# Mutations in a minibinder against a DUF86 domain-containing protein

A loop tyrosine was the most distinctive residue of the mostly helical site examined on the target, a DUF86 domain-containing protein from Hyphomicrobiales. All structures and binding effects described here were computed, not measured.

Target sequence: MAREFRHALGDTLEAIAGIERATTGKSFEDYQSDWLLKHAVQRAIEIISEASRALPEDVKAIRPEVPWPQVRTIGNVLRHEYHGLSDRIIWGVVIDELPALKMAILVLNEKFGSP

Starting binder sequence: SEAAERALAELRRIVREGGPTLEELQELNASFIGAMQADDDNIDVELRKGFLALNAAVREQAHEDARDQ

In silico complex, binder last:
């Protein structure tokens, strides 16, 4: 039987790559003032969050250093009224947290993804 | 900041003691938001990480409370 979550790993890597391409060389001020960039990053993070819900617990347990509950629930922060503050939180996630998630997903993708 | 340090200390206390109520988590979440709004440079990584952990914990505790009904 094929493991159905393999597409979720690919979706996650694609979303991270999109964020990386869009944010490389940008400052927080660039991000905060760019309506289109903010929406693109927010959508990509929602894709990452949705994909994480498709991962079985035993797969997530291979990389326990990833804060999987925070990944699953970050959409609440994105949708929310903490205006300005949400931008700072999301930018911090992009700069400080996404690289570690990418490495974890690459390991999982090597183990479970398509040859 | 002093507000950030107090919020982080309270988070550590709740983690150490375990079993927080949903109300305790929501109150601490509000304290984290206030502390983050006071920081102009958005440079306190620990405060941001704590807030994200609290956001997840609030949702998990609400789920557990609903399941026990």
């Amino acid at each position: 039987m094929a493991r159905e979550f393999r597409h979720a790993l690919g979706d996650t890597l694609e979303a991270i790559a999109g964020i990386e391409r869009a944010t490389t060389g940008k400052s927080f001020e660039d991000y905060q003032s760019d309506w289109l960039l903010k929406h693109a990053v927010q959508r990509a993070i929602e894709i990452i969050s949705e994909a994480s819900r498709a991962l079985p617990e035993d797969v997530k347990a291979i990389r326990p250093e990833v804060p999987w509950p925070q990944v699953r629930t970050i959409g609440n922060v994105l949708r929310h009224e903490y205006h300005g503050l949400s931008d700072r939180i999301i930018w911090g996630v992009v700069i400080d947290e996404l690289p570690a998630l990418k490495m974890a997903i690459l390991v999982l993708n090597e183990k479970f993804g398509s040859p | 900041s002093e507000a950030a340090e107090r919020a982080l200390a309270e988070l550590r206390r709740i983690v150490r003691e375990g079993g927080p109520t949903l109300e305790e988590l929501q109150e601490l979440n509000a304290s984290f938001i206030g502390a983050m709004q006071a920081d102009d440079d958005n440079i306190d990584v620990e405060l941001r990480k704590g807030f994200l952990a609290l956001n997840a914990a609030v949702r998990e505790q609400a789920h557990e409370d609903a399941r026990d009904q």

In the starting model, binder Ile33 rested against target Tyr82, while binder Met36 and Phe51 covered the hydrophobic target residues Val77, Leu85 and Ile89. All mutations were in the binder, and each variant was built on and compared with the running best.

## Arginine 59 to valine

With arginine 59 mutated to valine, predicted binding improved. In helix 3, Arg59 had touched target Thr73 but lay near the like charge of target Arg79. Val59 contacted target Thr73 and Asn76 and probably relieved that repulsion. It was carried forward.

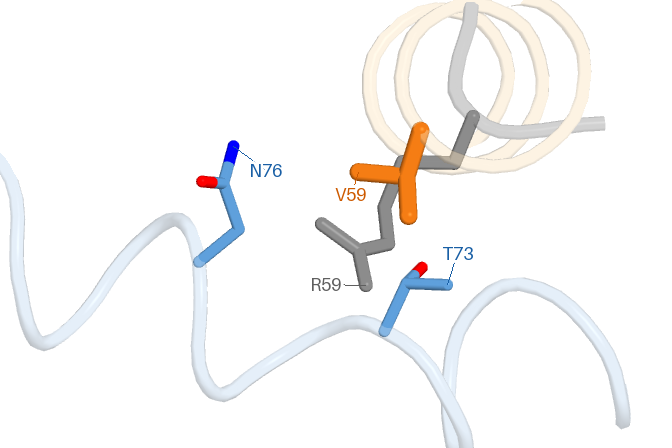
Arginine 59 to valine beside target Thr73 and Asn76, with the old side chain gray, the new one orange and target residues blue. Here and below, any dashes link polar atoms that lie close in one sampled model; the text follows the consensus of the predictions, so the two can differ.

## Glutamine 37 to isoleucine, leucine 52 to tyrosine, alanine 56 to asparagine

When the binder took on these three mutations, the result was a large predicted loss of binding. Gln37 in helix 2 had contacted target Leu85; in helix 3, Leu52 had met target Gln70, and Ala56 target Pro69, Gln70 and Thr73. No reliable complex emerged, possibly because larger side chains crowded helix 3. The variant was discarded.

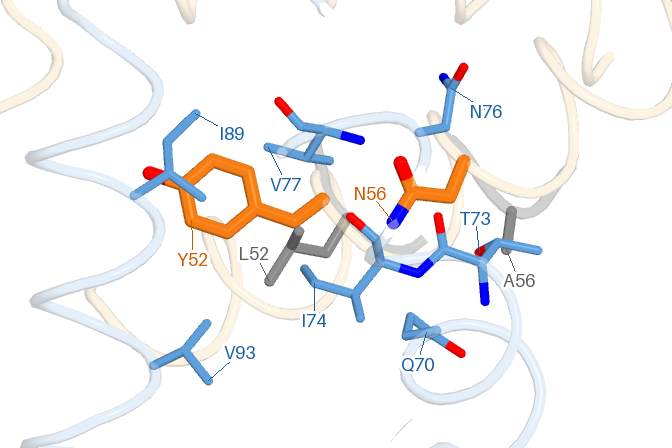
Leucine 52 to tyrosine and alanine 56 to asparagine, overlaid on the earlier pose near target Gln70, Thr73 and Ile74.

## Leucine 52 to aspartate, alanine 53 to serine, glutamate 60 to arginine

Carrying these mutations, the binder was predicted to bind far less readily. Leu52 and Ala53 had lain against target Gln70, and Glu60 had formed a salt bridge with target Arg72. The variant could not be placed with confidence and was dropped. Lost hydrophobic packing or repulsion from Arg72 could have contributed.

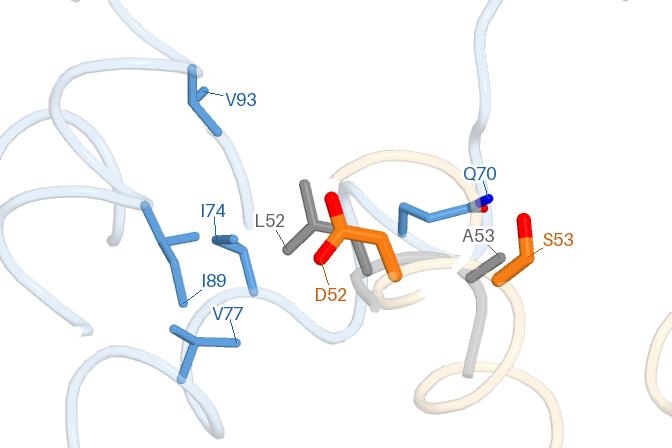
Leucine 52 to aspartate and alanine 53 to serine, overlaid on the earlier pose near target Gln70, Ile74 and Val93.

## Arginine 48 to serine

Computation placed arginine 48 to serine far below the running best. From helix 3, Arg48 had stretched across target Ile89 and Gly92 and paired with target Asp96 and Glu97. Serine offered neither the reach nor the charge, which probably explained the absence of a dependable binding geometry. Arg48 was retained.

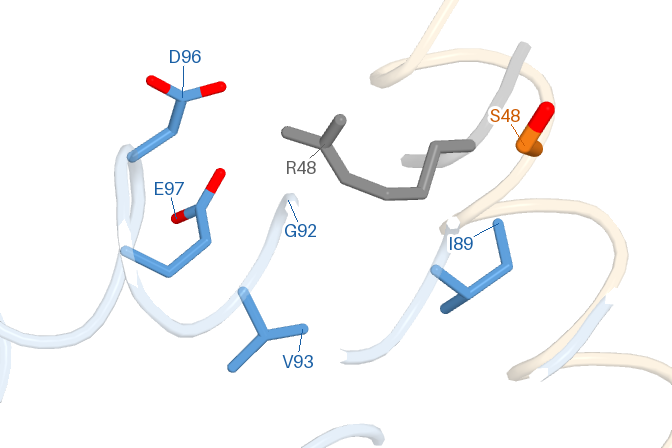
Arginine 48 to serine with target Ile89, Gly92, Val93, Asp96 and Glu97.

## Asparagine 29 to lysine

Against the running best, asparagine 29 to lysine gave better predicted binding. Asn29 in helix 2 had no stable partner, whereas lysine, presumably through its greater length, hydrogen-bonded to target Tyr82. Binder Asp41 and Lys49 gained salt bridges to target Arg88 and Glu97, respectively, although binder Asn55 and Val59 lost some packing. Lys29 was kept.

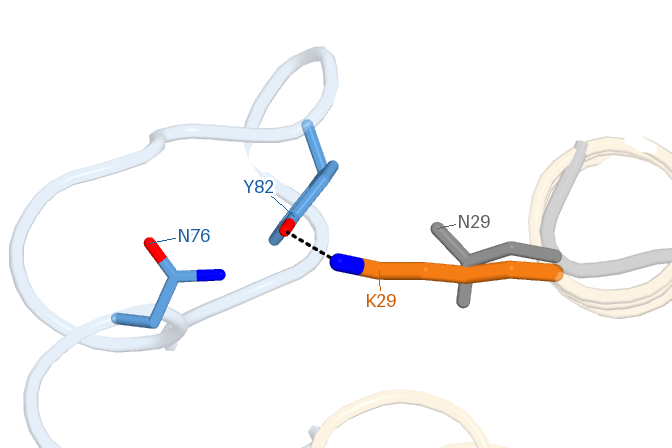
Asparagine 29 to lysine with target Asn76 and Tyr82.

## Aspartate 40 to proline, lysine 49 to arginine, alanine 53 to lysine

Our calculations indicated that these mutations together favored complex formation. In the binder loop, Pro40 preserved a backbone hydrogen bond to target Arg88 and added packing against it. In helix 3, Arg49 likewise added packing to the salt bridge with target Glu97, while residue 53 still only grazed target Gln70. The extra packing may have helped, but no mutation was tested alone. All three were adopted.

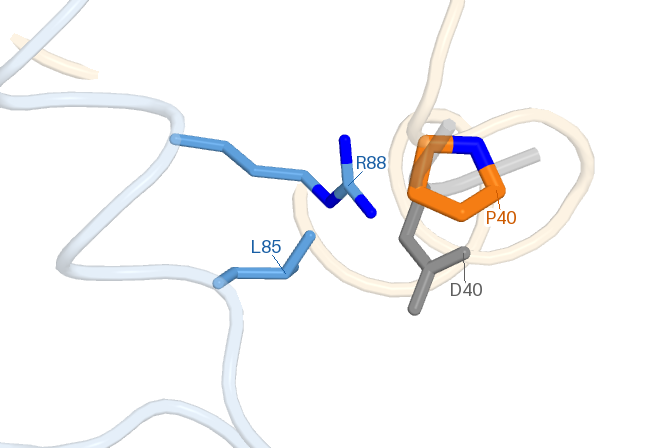
Aspartate 40 to proline with target Leu85 and Arg88.

## Glutamine 37 to threonine, leucine 52 to asparagine, asparagine 55 to isoleucine

With these mutations made, predicted binding was severely compromised. Gln37 had contacted target His83 and Leu85, Leu52 had met target Gln70, and Asn55 had hydrogen-bonded to target Asn76 and the Thr73 backbone. Isoleucine cannot supply such side-chain bonds, and asparagine is a polar substitute for leucine, so either may have mattered. No convincing complex was obtained, and the running best stood.

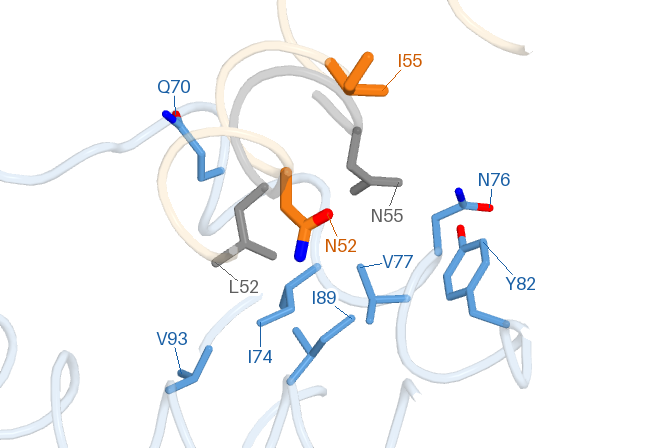
Leucine 52 to asparagine and asparagine 55 to isoleucine, overlaid on the earlier pose near target Gln70, Asn76 and Val77.

## Glycine 34 to arginine, leucine 54 to isoleucine, valine 59 to aspartate

When the binder acquired this set, the result was an improvement in modelled binding. Asp59 formed a salt bridge with target Arg72 and stayed against target Thr73, while binder Asn55 lost its hydrogen bond to target Asn76. Positions 34 (helix 2) and 54 (helix 3) made no persistent target contact before or after. The source of the gain was unresolved, and all three were carried forward.

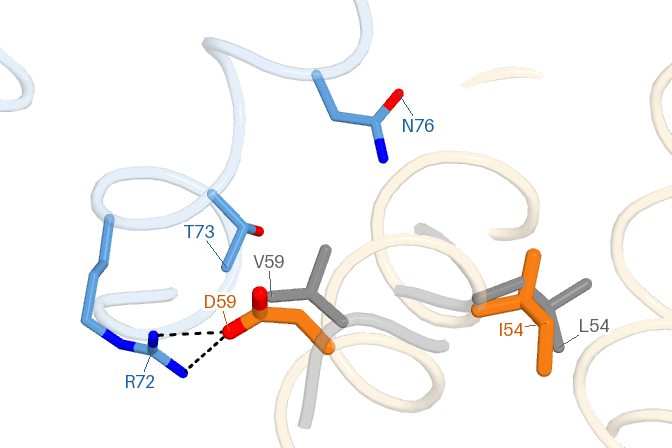
Valine 59 to aspartate and leucine 54 to isoleucine with target Arg72, Thr73 and Asn76.

## Glutamine 37 to serine, arginine 49 to glutamate, leucine 52 to glutamate

So mutated, the binder was expected to bind much less readily. The original residues had contacted target Leu85, Glu97 and Gln70, respectively. Glu49 would have faced the like charge of Glu97, and Glu52 would have brought a carboxylate near hydrophobic target residues, both plausible penalties. The variant had no well-defined placement and was rejected.

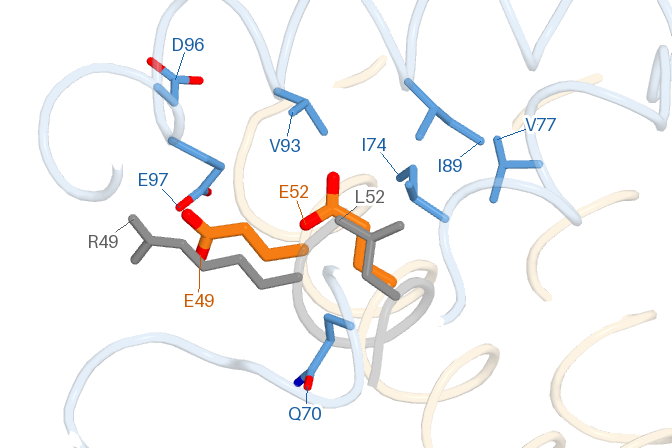
Leucine 52 to glutamate and arginine 49 to glutamate, overlaid on the earlier pose near target Gln70, Val93 and Glu97.

## Histidine 63 to glutamate

The prediction put histidine 63 to glutamate about level with the running best. His63, late in helix 3, had no regular partner; Glu63 formed a salt bridge with target Arg72. Such pairs may yield little when water competes for both charges. The mutation was not taken up.

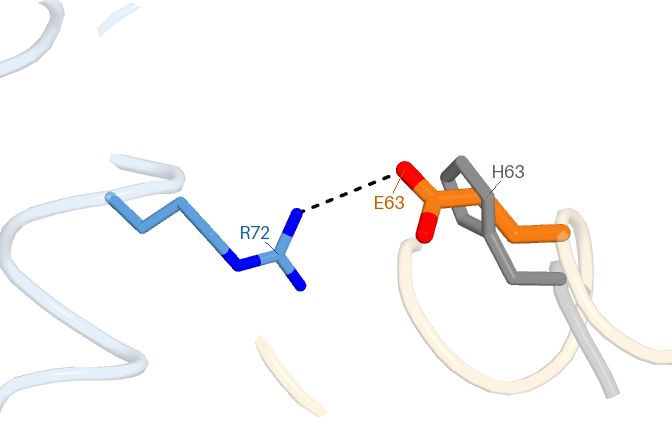
Histidine 63 to glutamate with target Arg72.

## Aspartate 59 to valine

Relative to the running best, aspartate 59 to valine was computed to be roughly equivalent. Valine exchanged the salt bridge with target Arg72 for contact with target Asn76 and still touched Thr73, suggesting that the bridge was dispensable. Asp59 stayed in the running best.

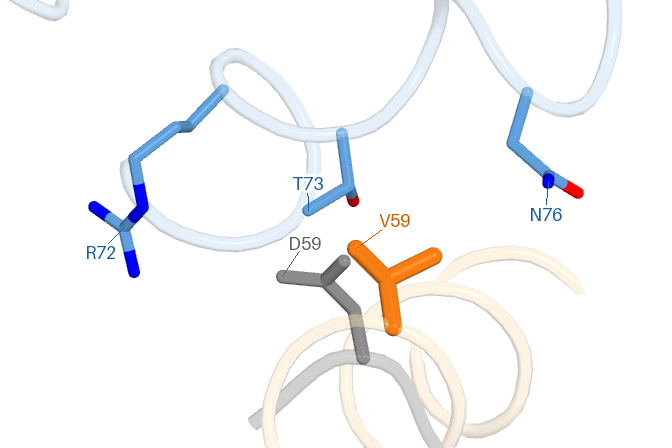
Aspartate 59 to valine with target Arg72, Thr73 and Asn76.

## Aspartate 59 to methionine

Our calculations indicated that aspartate 59 to methionine was essentially neutral toward complex formation. Like valine, methionine gave up target Arg72 and lay against Thr73 and Asn76; binder Val45 also gained contact with target Asp96. Position 59 appeared tolerant of size. The variant was set aside.

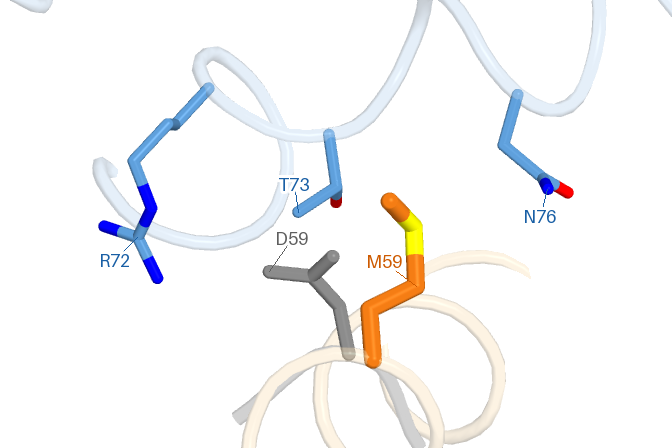
Aspartate 59 to methionine with target Arg72, Thr73 and Asn76.

## Isoleucine 54 to alanine

With isoleucine 54 mutated to alanine, predicted binding was practically untouched. Neither side chain consistently reached the target, which probably explained the tolerance. Binder Gln37 gained a hydrogen bond to target His83, and binder Val45 a contact with target Asp96, without evident benefit. Ile54 remained.

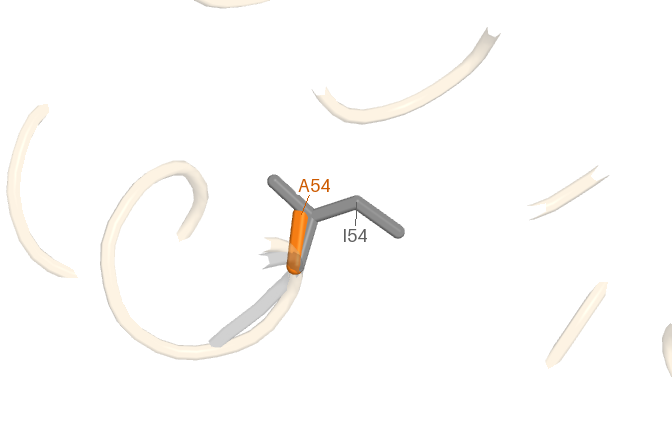
Isoleucine 54 to alanine, with no target residue close enough to be drawn.

## Alanine 56 to glutamine

When the binder took on alanine 56 to glutamine, the result was weaker predicted binding. Both residues contacted target Pro69, Gln70 and Thr73. However, binder Phe51 lost target Val77, Leu52 lost target Gln70, and Asn55 lost its hydrogen bond to the target Thr73 backbone. The larger side chain may have propped helix 3 away from the surface. Ala56 was retained.

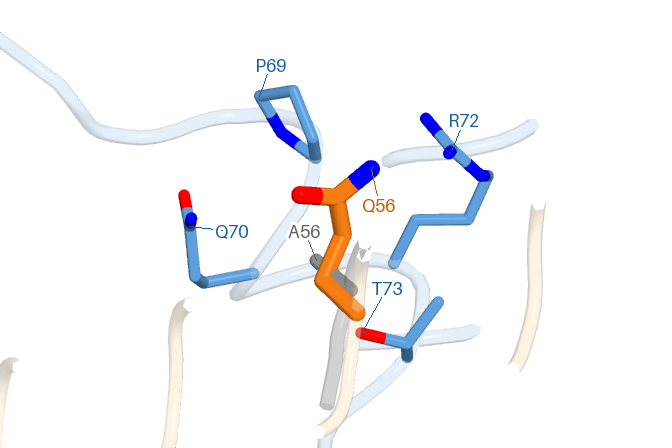
Alanine 56 to glutamine with target Pro69, Gln70, Arg72 and Thr73.

## Alanine 57 to methionine, aspartate 59 to valine, histidine 63 to glutamate

Bearing these helix 3 mutations, the binder was predicted to bind more readily. Glu63 replaced Asp59 as a partner of target Arg72, Val59 met target Thr73 and Asn76, and residue 57 still lacked a lasting target contact. Binder Lys29 gained a hydrogen bond to target Asn76 and Asn55 reached target Val77, while Ile43 left target Arg88. Val59 and Glu63 had each been neutral alone, so the gain may have reflected their combination or an indirect effect of Met57. All three were kept.

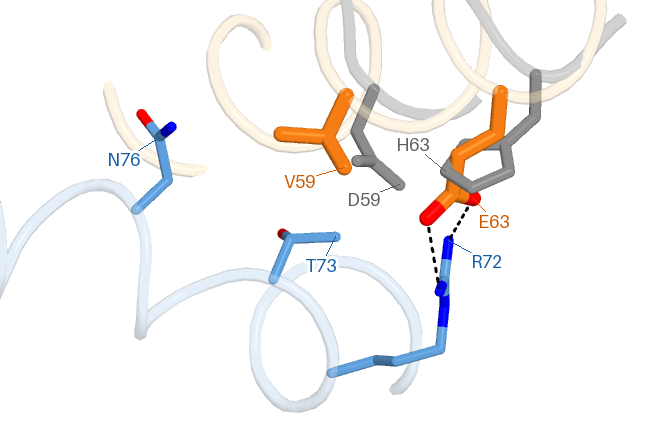
Aspartate 59 to valine and histidine 63 to glutamate with target Arg72, Thr73 and Asn76.

## Glutamine 37 to arginine

Modelling placed glutamine 37 to arginine roughly on a par with the running best. Arginine preserved the contacts with target His83 and Leu85 and added a hydrogen bond to His83. Either long side chain seemed adequate at this edge of the target loop, and Gln37 stayed.

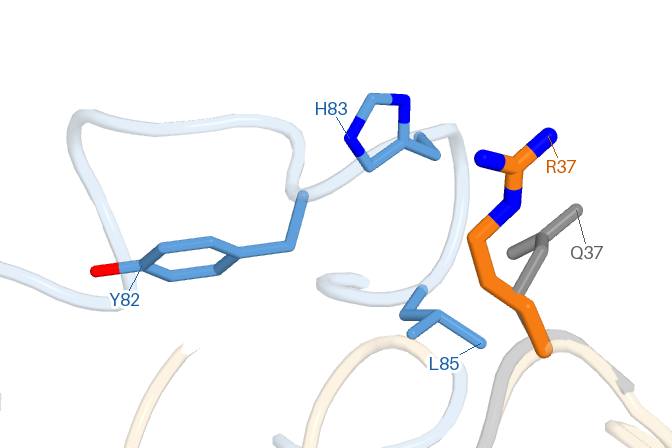
Glutamine 37 to arginine with target Tyr82, His83 and Leu85.

## Methionine 36 to isoleucine

Compared with the running best, methionine 36 to isoleucine gave similar predicted binding. The shorter helix 2 side chain held target Leu85 but no longer reached Ile89, while binder Ile43 regained target Arg88. Other binder residues may have covered Ile89 sufficiently. Met36 was retained.

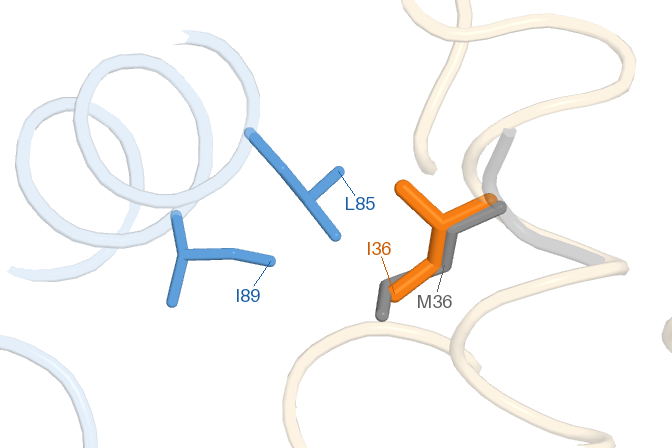
Methionine 36 to isoleucine with target Leu85 and Ile89.

## Glutamine 37 to asparagine, leucine 52 to threonine, glutamate 63 to aspartate

Our calculations indicated that these mutations disfavored complex formation. Asn37 lost target His83 and scarcely reached Leu85, Thr52 still met target Gln70, and Asp63 only brushed target Arg72, losing the salt bridge. Binder Lys29 and Phe51 both parted from target Tyr82, although binder Arg48 regained its pairing with target Glu97. Shortening three side chains together probably loosened the interface. The variant was discarded.

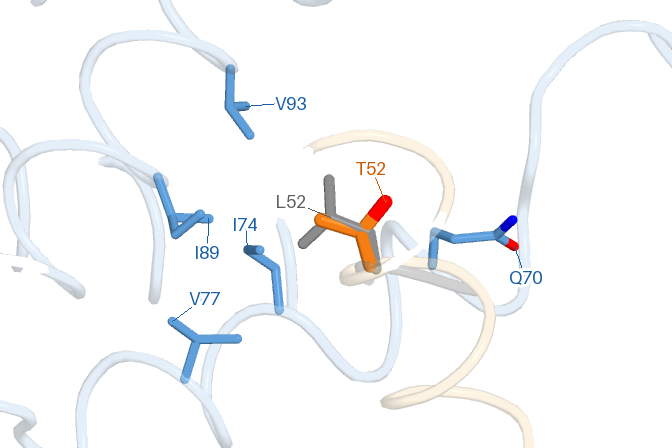
Leucine 52 to threonine with target Gln70, Ile74, Val77, Ile89 and Val93.

## The resulting design and the target's preferences

The overall best was the variant that combined Met57, Val59 and Glu63 with the inherited Lys29, Arg34, Pro40, Arg49, Lys53 and Ile54. Its predicted binding was far better than that of the start, and its interface was modelled with confidence.

Final binder sequence: SEAAERALAELRRIVREGGPTLEELQELKASFIRAMQADPDNIDVELRRGFLKINAMVVEQAEEDARDQ

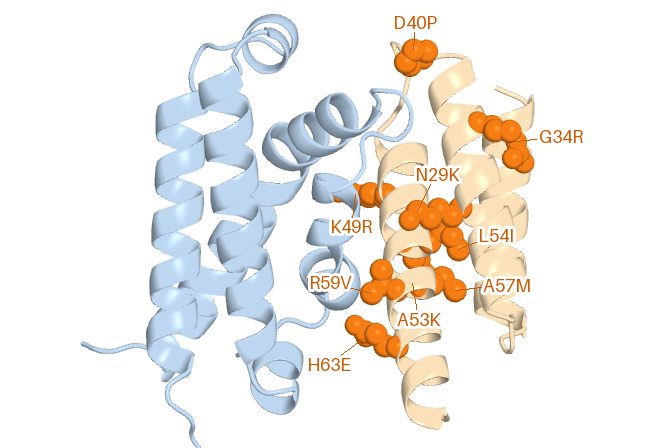
The whole final complex, with the target pale blue, the binder pale orange and side chains that differ from the start as orange spheres.

The predictions favored hydrophobic binder residues at positions 33, 36 and 51, covering target Tyr82, Leu85, Ile89 and Val77, with Lys29 hydrogen-bonding to Tyr82. Along helix 3, they favored leucine at 52, a small residue at 56, and Asn55 bonded to the target Thr73 backbone. Every variant replacing Leu52 or Asn55 fared worse, although each carried other mutations.

Complementary charges surrounded this center. Binder Arg48, facing target Asp96, had the clearest individual support. Binder Arg49 met target Glu97, Pro40 and Asp41 met target Arg88, and Glu60 and Glu63 met target Arg72, although an added salt bridge or hydrogen bond did not always help. Position 59 accepted valine, methionine or aspartate. The predictions argued against arginine at 59, truncation of Arg48 and bulk at 56, and, less certainly, against polar replacements at 52 or charge reversals at 49 and 60.